Sequence edits to an antibody Fv directed at a gammaproteobacterial secreted protein

The target was a secreted protein from Gammaproteobacteria, or one domain of it: MHKLFLLKSIAILLVFSPQSYAHFPLMNCYYEEANVTCQAGYSDGSSAIDYVVKMYDYEDNLIAKATTDKASKATFSHPNQDFYLIFDAGHESPVEVDIVEIKKR

The starting Fv, with VH and VL each numbered sequentially, was: VH: EVQLVESGAEVKKPGSSVKVSCKASGYTFNNYAIHWVRQAPGQGLEWMGGIIPIYGRAYYAQKFQGRVTITADESTSTAYMELSSLRSEDTAVYYCARAVRRYKPIYDVWGQGTTVTVSS VL: QSALTQPASVSGSLGQSVTISCTGTSSDVRFGFYVSWYQQHPGKAPNLMIYENNRASGVSNRFSGSKSGNTASLTISGLQAEDEADYYCSSRAGFHRYVFGGGTKLTVL

Folding the sequences together gives this model.
Amino acid sequence: MHKLFLLKSIAILLVFSPQSYAHFPLMNCYYEEANVTCQAGYSDGSSAIDYVVKMYDYEDNLIAKATTDKASKATFSHPNQDFYLIFDAGHESPVEVDIVEIKKR
Amino acid sequence: EVQLVESGAEVKKPGSSVKVSCKASGYTFNNYAIHWVRQAPGQGLEWMGGIIPIYGRAYYAQKFQGRVTITADESTSTAYMELSSLRSEDTAVYYCARAVRRYKPIYDVWGQGTTVTVSS
Amino acid sequence: QSALTQPASVSGSLGQSVTISCTGTSSDVRFGFYVSWYQQHPGKAPNLMIYENNRASGVSNRFSGSKSGNTASLTISGLQAEDEADYYCSSRAGFHRYVFGGGTKLTVL
């Protein structure tokens, strides 16, 4: 008779859990040996496949671009200058990643 | 409960400097940029610069380059703006504002403003 | 000089709608054109109303944002007396560069 109370309590908590995931573009970039790899995606965990990621210098000149693959990754050779990266999903202002945010994996 | 509380009003002489503080509470200070915006009497809002506390990266409007220094102290959750070589046209209300994201011009929380008067 | 152009003033009668424009003087298609809108009453700090066509938390559904090309618009429907204020747009102007429009004074007749 006591096992029924535990099942009811767990079910009530699960039914009334207010889960609402925002859908914002995100990007994380990291060093892989001599390369810069950016994984694009969304705050709800969904993928960003076939999106162009752009690399700019600090004068706002485009210096490279790469398209995200099936793992939502775009890879660049490391330029010999300061840069930042842009992921533009098209419905919000682009995601920026500055060189100072990039760490080894 | 997110708040930005600025330091009190200041009266300064031309040629001096002013340093305004902006104390943050109710959120993780390092995760958001703090920008500085001023407003001269009867005038519009003017962006001065900002800082990303986690990286210690400050950036400035060209107009203020060389006269403004923006810093952050993580241990006290406080940002600072120092403006040097003050002139009468620097008389304004100085606001700090939290950017919703590090690189977005979306200011969801503002300080109350600090009035700086530069008397001749 | 501001890179964002707003009309100096607009007016409308109680219950009507008004639209305030914000035009970039140069469009940089590399970054898109996205603005945020702020309301400022006299003696008060600015208050976020609209960001990238979304309403900020607690903002009335009478306020809406839109854009076309390098022009963003703030529309206020069902004008009320408390809507009388100054309105500013803000945008990214480049790497670590940001800008406000010159501001628009809204008068409610």

All structures and binding outcomes were computed predictions, and none was measured experimentally.

1. The first variant changed VH Lys104 to Ser in CDR-H3, and VL Arg92 to Tyr and Phe95 to Glu in CDR-L3. Lys104 had hydrogen-bonded to target Ser93, Arg92 had formed a salt bridge with target Glu96, and Phe95 had rested against target Tyr58, Tyr84 and Asp98. With the starting design as the baseline, the edits greatly lowered predicted affinity. No reliable pose emerged. Removing positive charges and adding a negative one probably suited this acidic surface poorly.

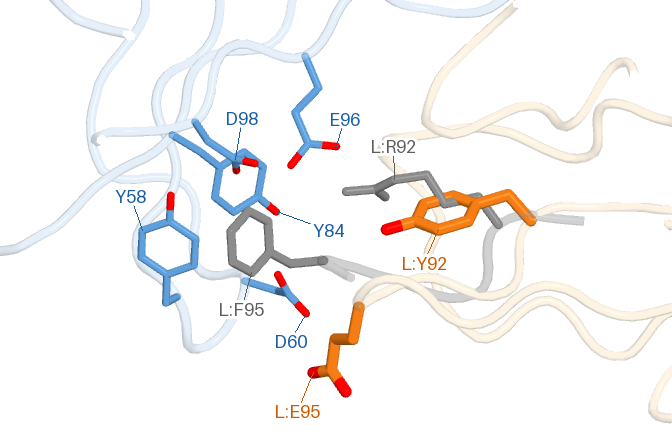
VL Phe95 to Glu and Arg92 to Tyr (old side chains gray, new orange) near target Tyr58, Tyr84, Glu96 and Asp98 (blue). These views use one predicted model apiece and draw its polar contacts as dashes; the text follows the consensus of the predictions, so the two can differ.

2. VH Arg57 to Lys in CDR-H2 was combined with VL Val29 to Thr and Phe33 to Leu in CDR-L1. Arg57 had engaged target Tyr58, Asp98 and Val100, while neither VL residue had a steady contact. By the model's reckoning, this variant bound more strongly than the starting design, and it became the best design so far. In a shifted pose, Lys57 stayed against Val100 and paired with target Asp82, Thr29 grazed target Pro94, and VL His96 reached Tyr58. The gain could not be assigned to one edit.

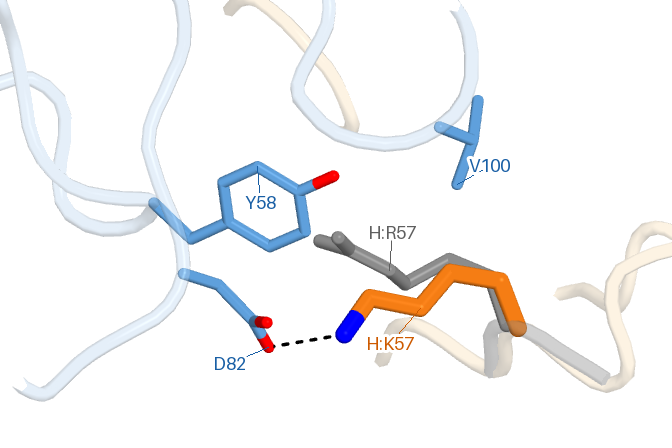
VH Arg57 to Lys near target Tyr58, Asp82 and Val100, with the old binder superposed on the new pose.

3. VL Arg92, the salt-bridge partner of target Glu96, was changed to Tyr alone. In the prediction, this appeared to impair binding severely relative to the best design so far. The complex could not be placed with confidence, but a neutral ring cannot replace an ion pair, so the charge probably mattered.

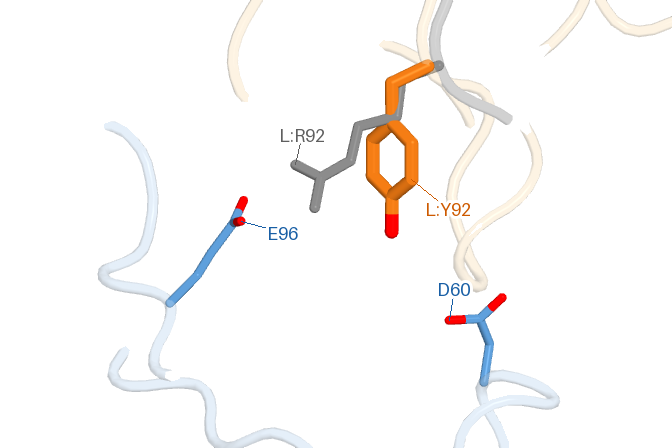
VL Arg92 to Tyr, superposed on the earlier pose, near target Asp60 and Glu96.

4. VH Tyr55, which lay against target Val100 from CDR-H2, was changed to Val. With the best design so far as the baseline, predicted affinity fell sharply. No dependable pose was obtained. Valine is hydrophobic but short, and may have lacked the reach to cover Val100.

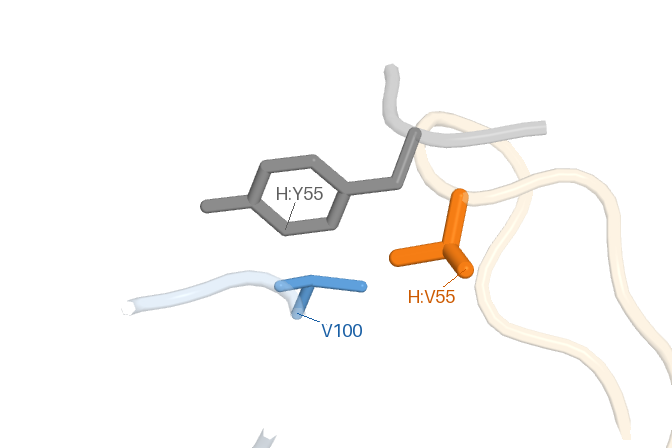
VH Tyr55 to Val near target Val100.

5. VL His96 in CDR-L3, hydrogen-bonded to target Tyr58 and Asp98, was changed to Tyr. The model judged this variant a stronger binder than the best design so far, and the edit was carried forward. Tyr96 kept the hydrogen bond to Asp98 and lay against both residues, although VH Lys57 lost its salt bridge. The larger ring probably covered this patch more fully while still supplying a donor.

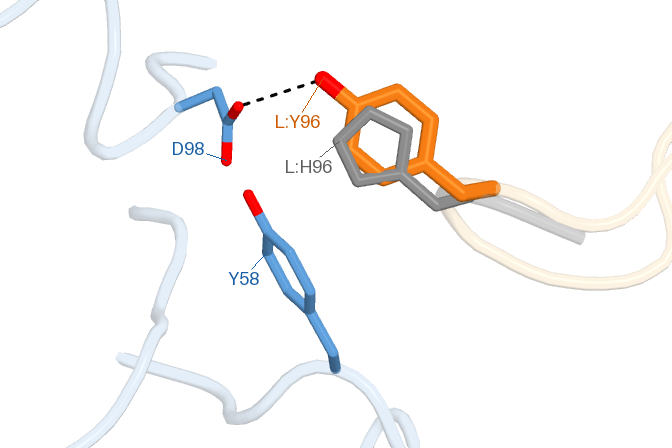
VL His96 to Tyr near target Tyr58 and Asp98.

6. VH Arg102 to Lys in CDR-H3 accompanied VL Thr29 to Val and Tyr96 to His. Arg102 had paired with target Glu101, Thr29 had brushed target Asp88 and Pro94, and Tyr96 had covered target Tyr58 and Asp98. The edits appeared to impair modelled binding greatly and were discarded. The pose moved, yet Lys102 kept the salt bridge, Val29 the light contacts and His96 the bond to Asp98. Lost ring packing may have contributed, but the contacts did not explain so large a fall.

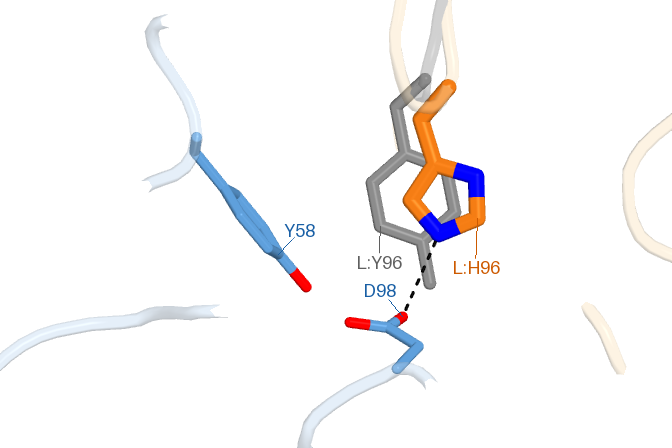
VL Tyr96 to His near target Tyr58 and Asp98, with the old binder superposed on the new pose.

7. This variant carried VH Tyr55 to Phe and Lys57 to Tyr, with VL Thr29 to Val. Tyr55 had touched target Val100 and Glu101, Lys57 had met target Tyr58 and Val100, and Thr29 had made only glancing contacts. Against the best design so far, predicted affinity dropped steeply. The pose was uncertain, leaving both the missing hydroxyl at 55 and the bulky neutral ring at 57 as possible causes.

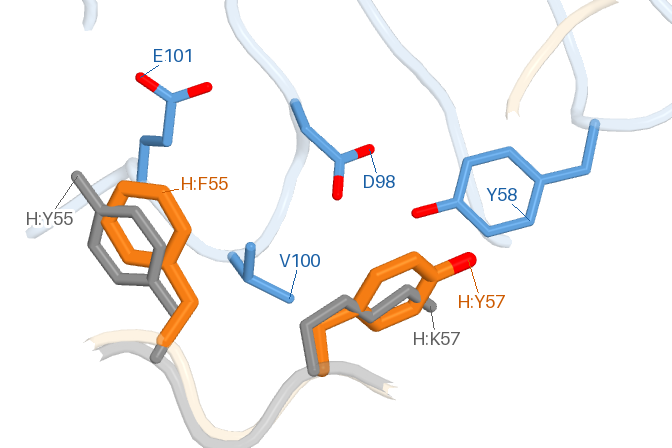
VH Tyr55 to Phe and Lys57 to Tyr, superposed on the earlier pose, near target Tyr58, Val100 and Glu101.

8. VL Leu33 to Phe and Tyr96 to His restored two starting residues. Leu33 had no steady partner, whereas Tyr96 had engaged target Tyr58 and Asp98. By the model's reckoning, the variant was a weaker binder than the best design so far. Phe33 found no partner either, and His96 hydrogen-bonded to both target residues but packed only against Tyr58. This agreed with the preference for tyrosine in variant 5.

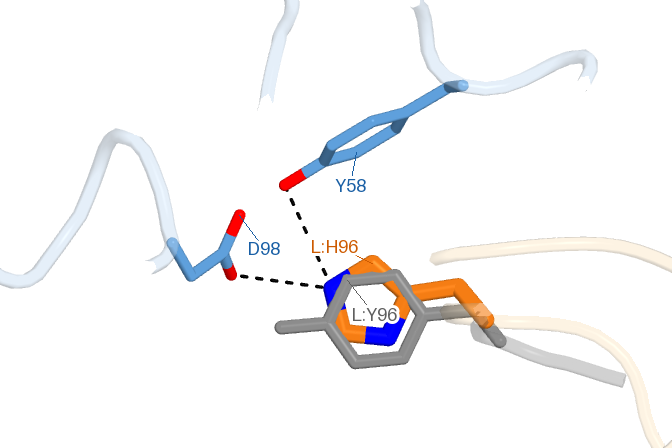
VL Tyr96 to His near target Tyr58 and Asp98.

9. VH Lys57 to Asn and VL Tyr96 to Pro replaced two residues that touched target Tyr58. The pair appeared to impair predicted binding severely and was not kept. No pose could be trusted. Proline offers neither an aromatic face nor a donor for target Asp98, and may have distorted CDR-L3, though its effect was not isolated.

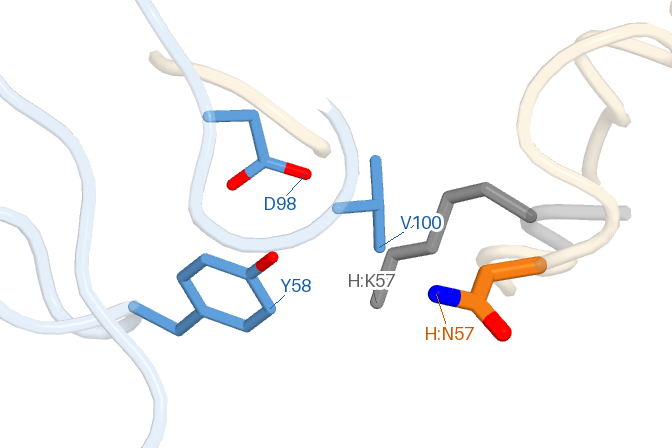
VH Lys57 to Asn, superposed on the earlier pose, near target Tyr58, Asp98 and Val100.

10. VH Lys57 to Ala was paired with VH Tyr103 to Asn in CDR-H3. Lys57 had contacted target Tyr58 and Val100, while Tyr103 had leaned on target Glu96 and hydrogen-bonded to Glu101. Relative to the best design so far, the edits lowered computed affinity. In an altered pose, Asn103 retained both contacts and bonded to the Glu96 backbone, but Ala57 scarcely reached Val100. The added hydrogen bonding apparently did not compensate for the smaller side chains.

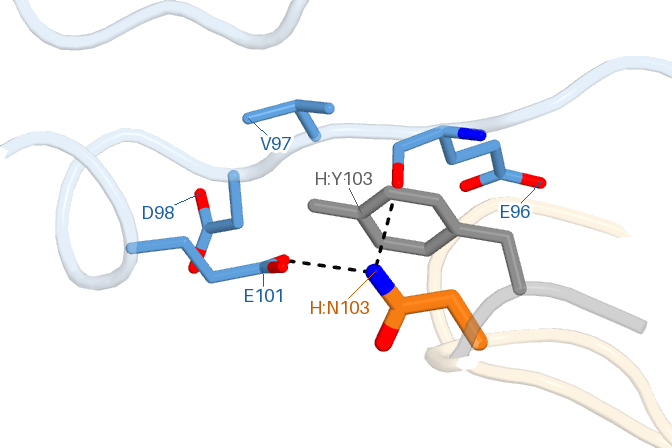
VH Tyr103 to Asn near target Glu96, Asp98 and Glu101, with the old binder superposed on the new pose.

11. VH Lys57 to Tyr was combined with VL Thr29 to Val and Tyr96 to His. Lys57 and Tyr96 had shared target Tyr58, and Thr29 had skimmed target Asp88 and Pro94. The model rated this a far weaker binder than the best design so far and gave no reliable pose. Variant 7 also carried Tyr57 and Val29, which cast suspicion on both without separating them.

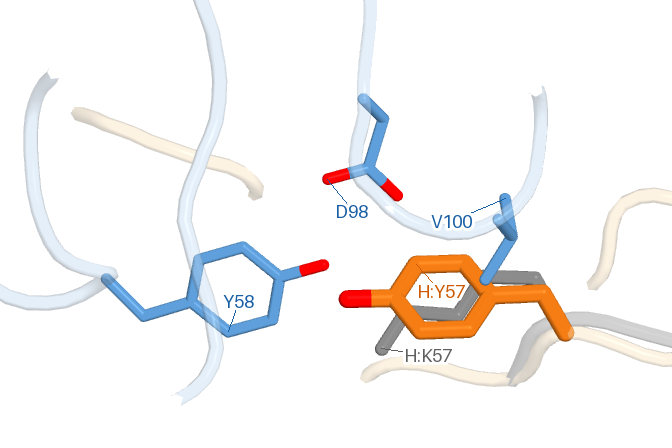
VH Lys57 to Tyr, superposed on the earlier pose, near target Tyr58, Asp98 and Val100.

12. VH Lys57 to Pro and Tyr103 to Leu replaced hydrogen-bond partners of target Tyr58 and Glu101, respectively. The edits appeared to weaken modelled binding greatly and were set aside. The binding mode was unresolved. Neither new side chain can form hydrogen bonds, and proline may also have strained CDR-H2.

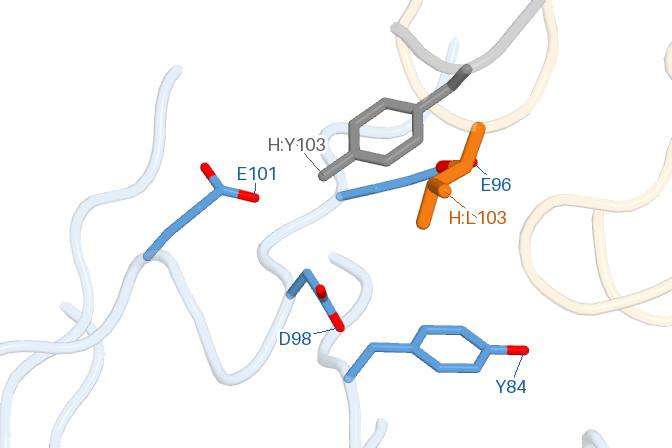
VH Tyr103 to Leu near target Tyr84, Glu96, Asp98 and Glu101.

13. VH Lys57 to Met came with VL Thr29 to Tyr and Arg30 to Trp. Lys57 had touched target Tyr58 and Val100, and Thr29 had been peripheral. Arg30, in CDR-L1, had lain against target Tyr56 and Ile86 and hydrogen-bonded to target Tyr84 and the Asp60 backbone. With the best design so far as the baseline, predicted affinity was much lower. No credible pose resulted. Adjacent large rings may have crowded CDR-L1, and the lost charges probably reduced attraction to the target.

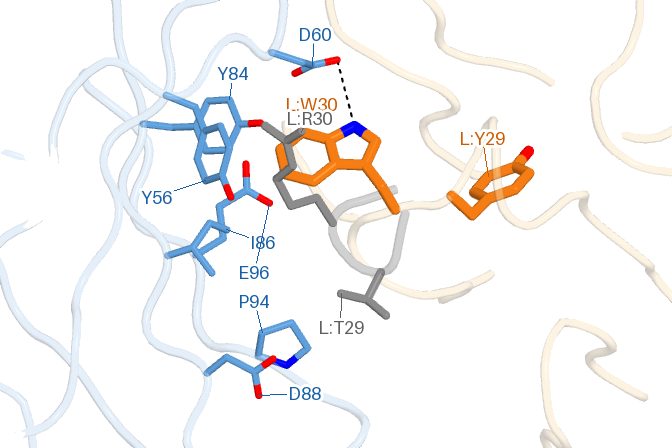
VL Arg30 to Trp and Thr29 to Tyr near target Tyr56, Asp60, Tyr84, Ile86 and Pro94.

14. VH Tyr103 to Leu and VL Tyr96 to His replaced rings that had met target Glu96 and Glu101, and target Tyr58 and Asp98, respectively. By the model's reckoning, the variant bound more weakly than the best design so far. As the pose shifted, Leu103 settled against target Ile86, Pro94 and Glu96 without bonding to Glu101, and His96 only grazed Asp98. The new hydrophobic contacts seemingly did not replace what the tyrosines had supplied.

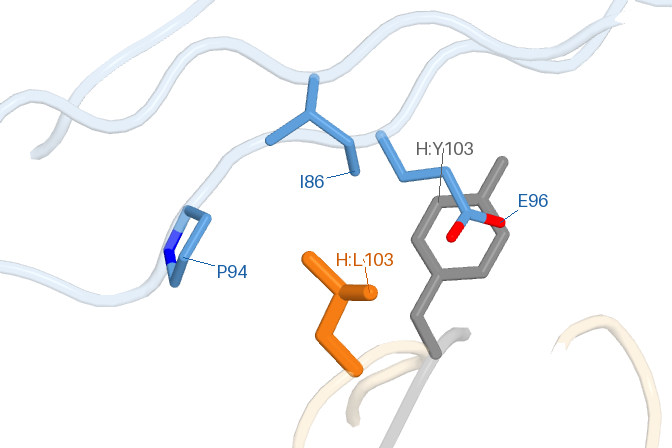
VH Tyr103 to Leu near target Ile86, Pro94 and Glu96, with the old binder superposed on the new pose.

15. VH Pro105, a CDR-H3 residue without a persistent target contact, was changed to Gly. The edit appeared to have essentially no effect on predicted binding, and the best design so far stood. Gly105 also lacked a partner, but the pose moved. VH Arg101 and Lys104 gained salt bridges to target Glu92, while VH Lys57 and VL Arg30 lost some contacts, so the changes may have cancelled.

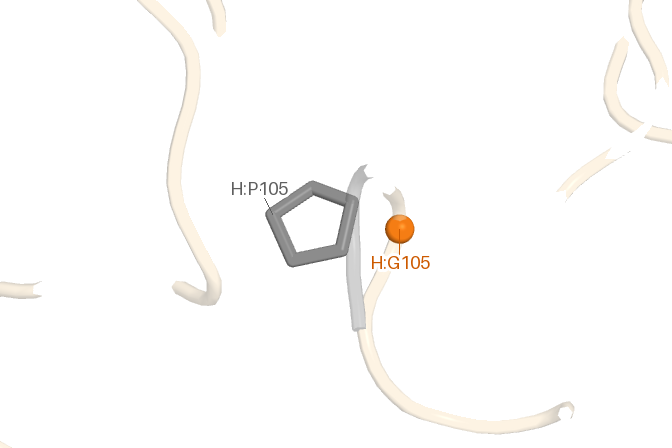
VH Pro105 to Gly, with the old binder superposed on the new pose.

16. VL Phe95 was changed to Arg. It had rested on target Tyr84, Glu96 and Asp98, with its backbone hydrogen-bonded to target Asp60. Compared with the best design so far, the edit greatly lowered predicted affinity, and no reliable pose remained. Despite its acidic neighbours, this site seemed to need hydrophobic packing more than positive charge.

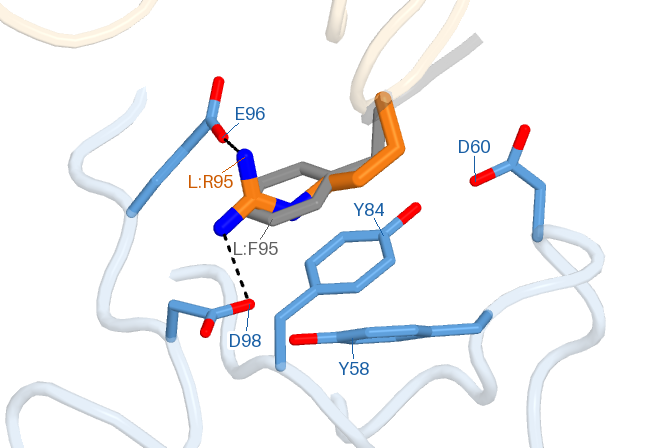
VL Phe95 to Arg near target Asp60, Tyr84, Glu96 and Asp98.

17. This variant changed VL Arg30 to Asn, Gly94 to Ser and Phe95 to Ile. Arg30 and Phe95 had both engaged the patch around target Asp60 and Tyr84, while Gly94 had just reached Asp60. The model judged it a much weaker binder than the best design so far. In a shifted pose, Asn30 had no steady contact, Ser94 brushed target Tyr58 and Asp60, and Ile95 met target Tyr58, Tyr84 and Asp98. Losing the arginine's network was a plausible cause, although the other edits may have contributed.

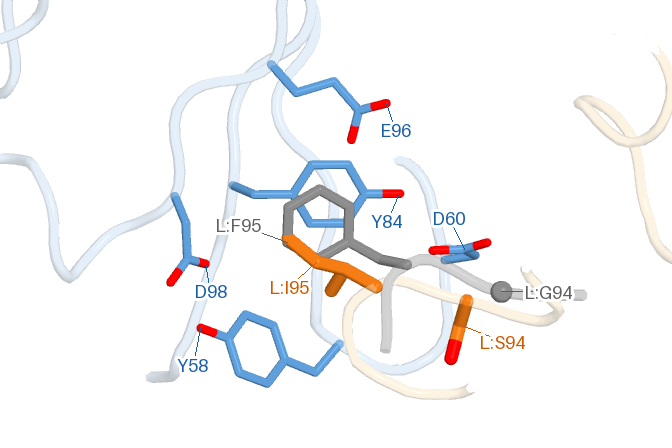
VL Phe95 to Ile and Gly94 to Ser near target Tyr58, Asp60, Tyr84 and Asp98.

18. VH Pro105 to Gly was combined with VL Tyr34 to Thr in CDR-L1. Neither old residue steadily touched the target in the best design so far. The edits appeared to improve predicted binding, and both were kept. The new residues also lacked steady contacts, which left the gain unexplained. Since Gly105 alone had been neutral, Thr34 was probably responsible, by itself or together with the glycine.

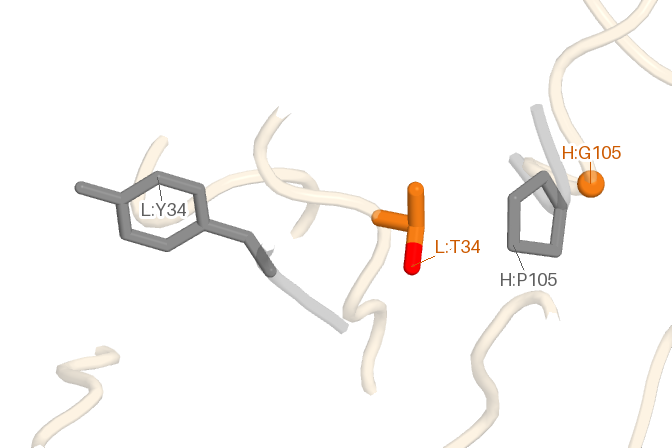
VL Tyr34 to Thr and VH Pro105 to Gly, with the old binder superposed on the new pose.

Variant 18 was the best design overall and was predicted to bind far better than the starting Fv, with a confidently modelled interface. It carried VH Arg57 to Lys and Pro105 to Gly, together with VL Val29 to Thr, Phe33 to Leu, Tyr34 to Thr and His96 to Tyr.

Its sequence was: VH: EVQLVESGAEVKKPGSSVKVSCKASGYTFNNYAIHWVRQAPGQGLEWMGGIIPIYGKAYYAQKFQGRVTITADESTSTAYMELSSLRSEDTAVYYCARAVRRYKGIYDVWGQGTTVTVSS VL: QSALTQPASVSGSLGQSVTISCTGTSSDTRFGLTVSWYQQHPGKAPNLMIYENNRASGVSNRFSGSKSGNTASLTISGLQAEDEADYYCSSRAGFYRYVFGGGTKLTVL

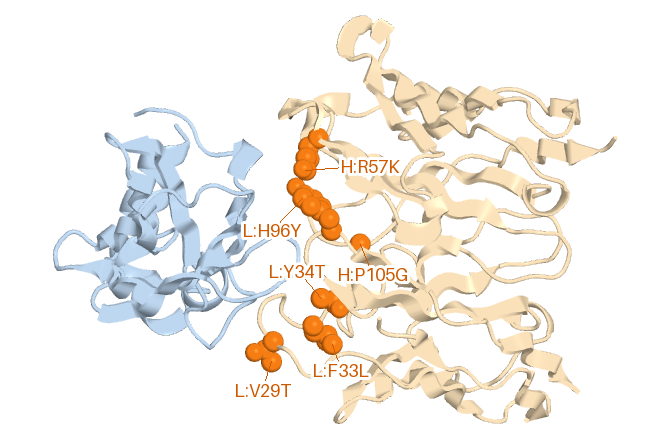
The final complex, with the target pale blue, the binder pale orange and side chains that differ from the start as orange spheres.

Taken together, the predictions favored a binder that met this acidic, tyrosine-rich surface with well-placed basic and aromatic side chains. Among the basic residues, VL Arg92 paired with target Glu96 and VH Arg102 with target Glu101, while VL Arg30 spanned target Tyr56, Asp60 and Tyr84, and VH Lys57 lay along target Tyr58 and Val100. Among the aromatics, VL Phe95 covered target Tyr84, Glu96 and Asp98, and VH Tyr55 covered target Val100 and Glu101. VL Tyr96 and VH Tyr103 combined packing with hydrogen bonds to target Asp98 and Glu101, respectively. Single edits supported the choices at VH 55 and VL 92, 95 and 96, whereas the others rested on contacts and combined edits.

The predictions disfavored replacing the charge at VL 92 with a neutral ring, shortening VH 55, and placing a charged side chain at VL 95. Every combination that removed VH Lys57, VH Tyr103 or VL Arg30 also fared worse. Outside the direct contacts, the predictions favored the smaller threonine at VL 34 together with glycine at VH 105.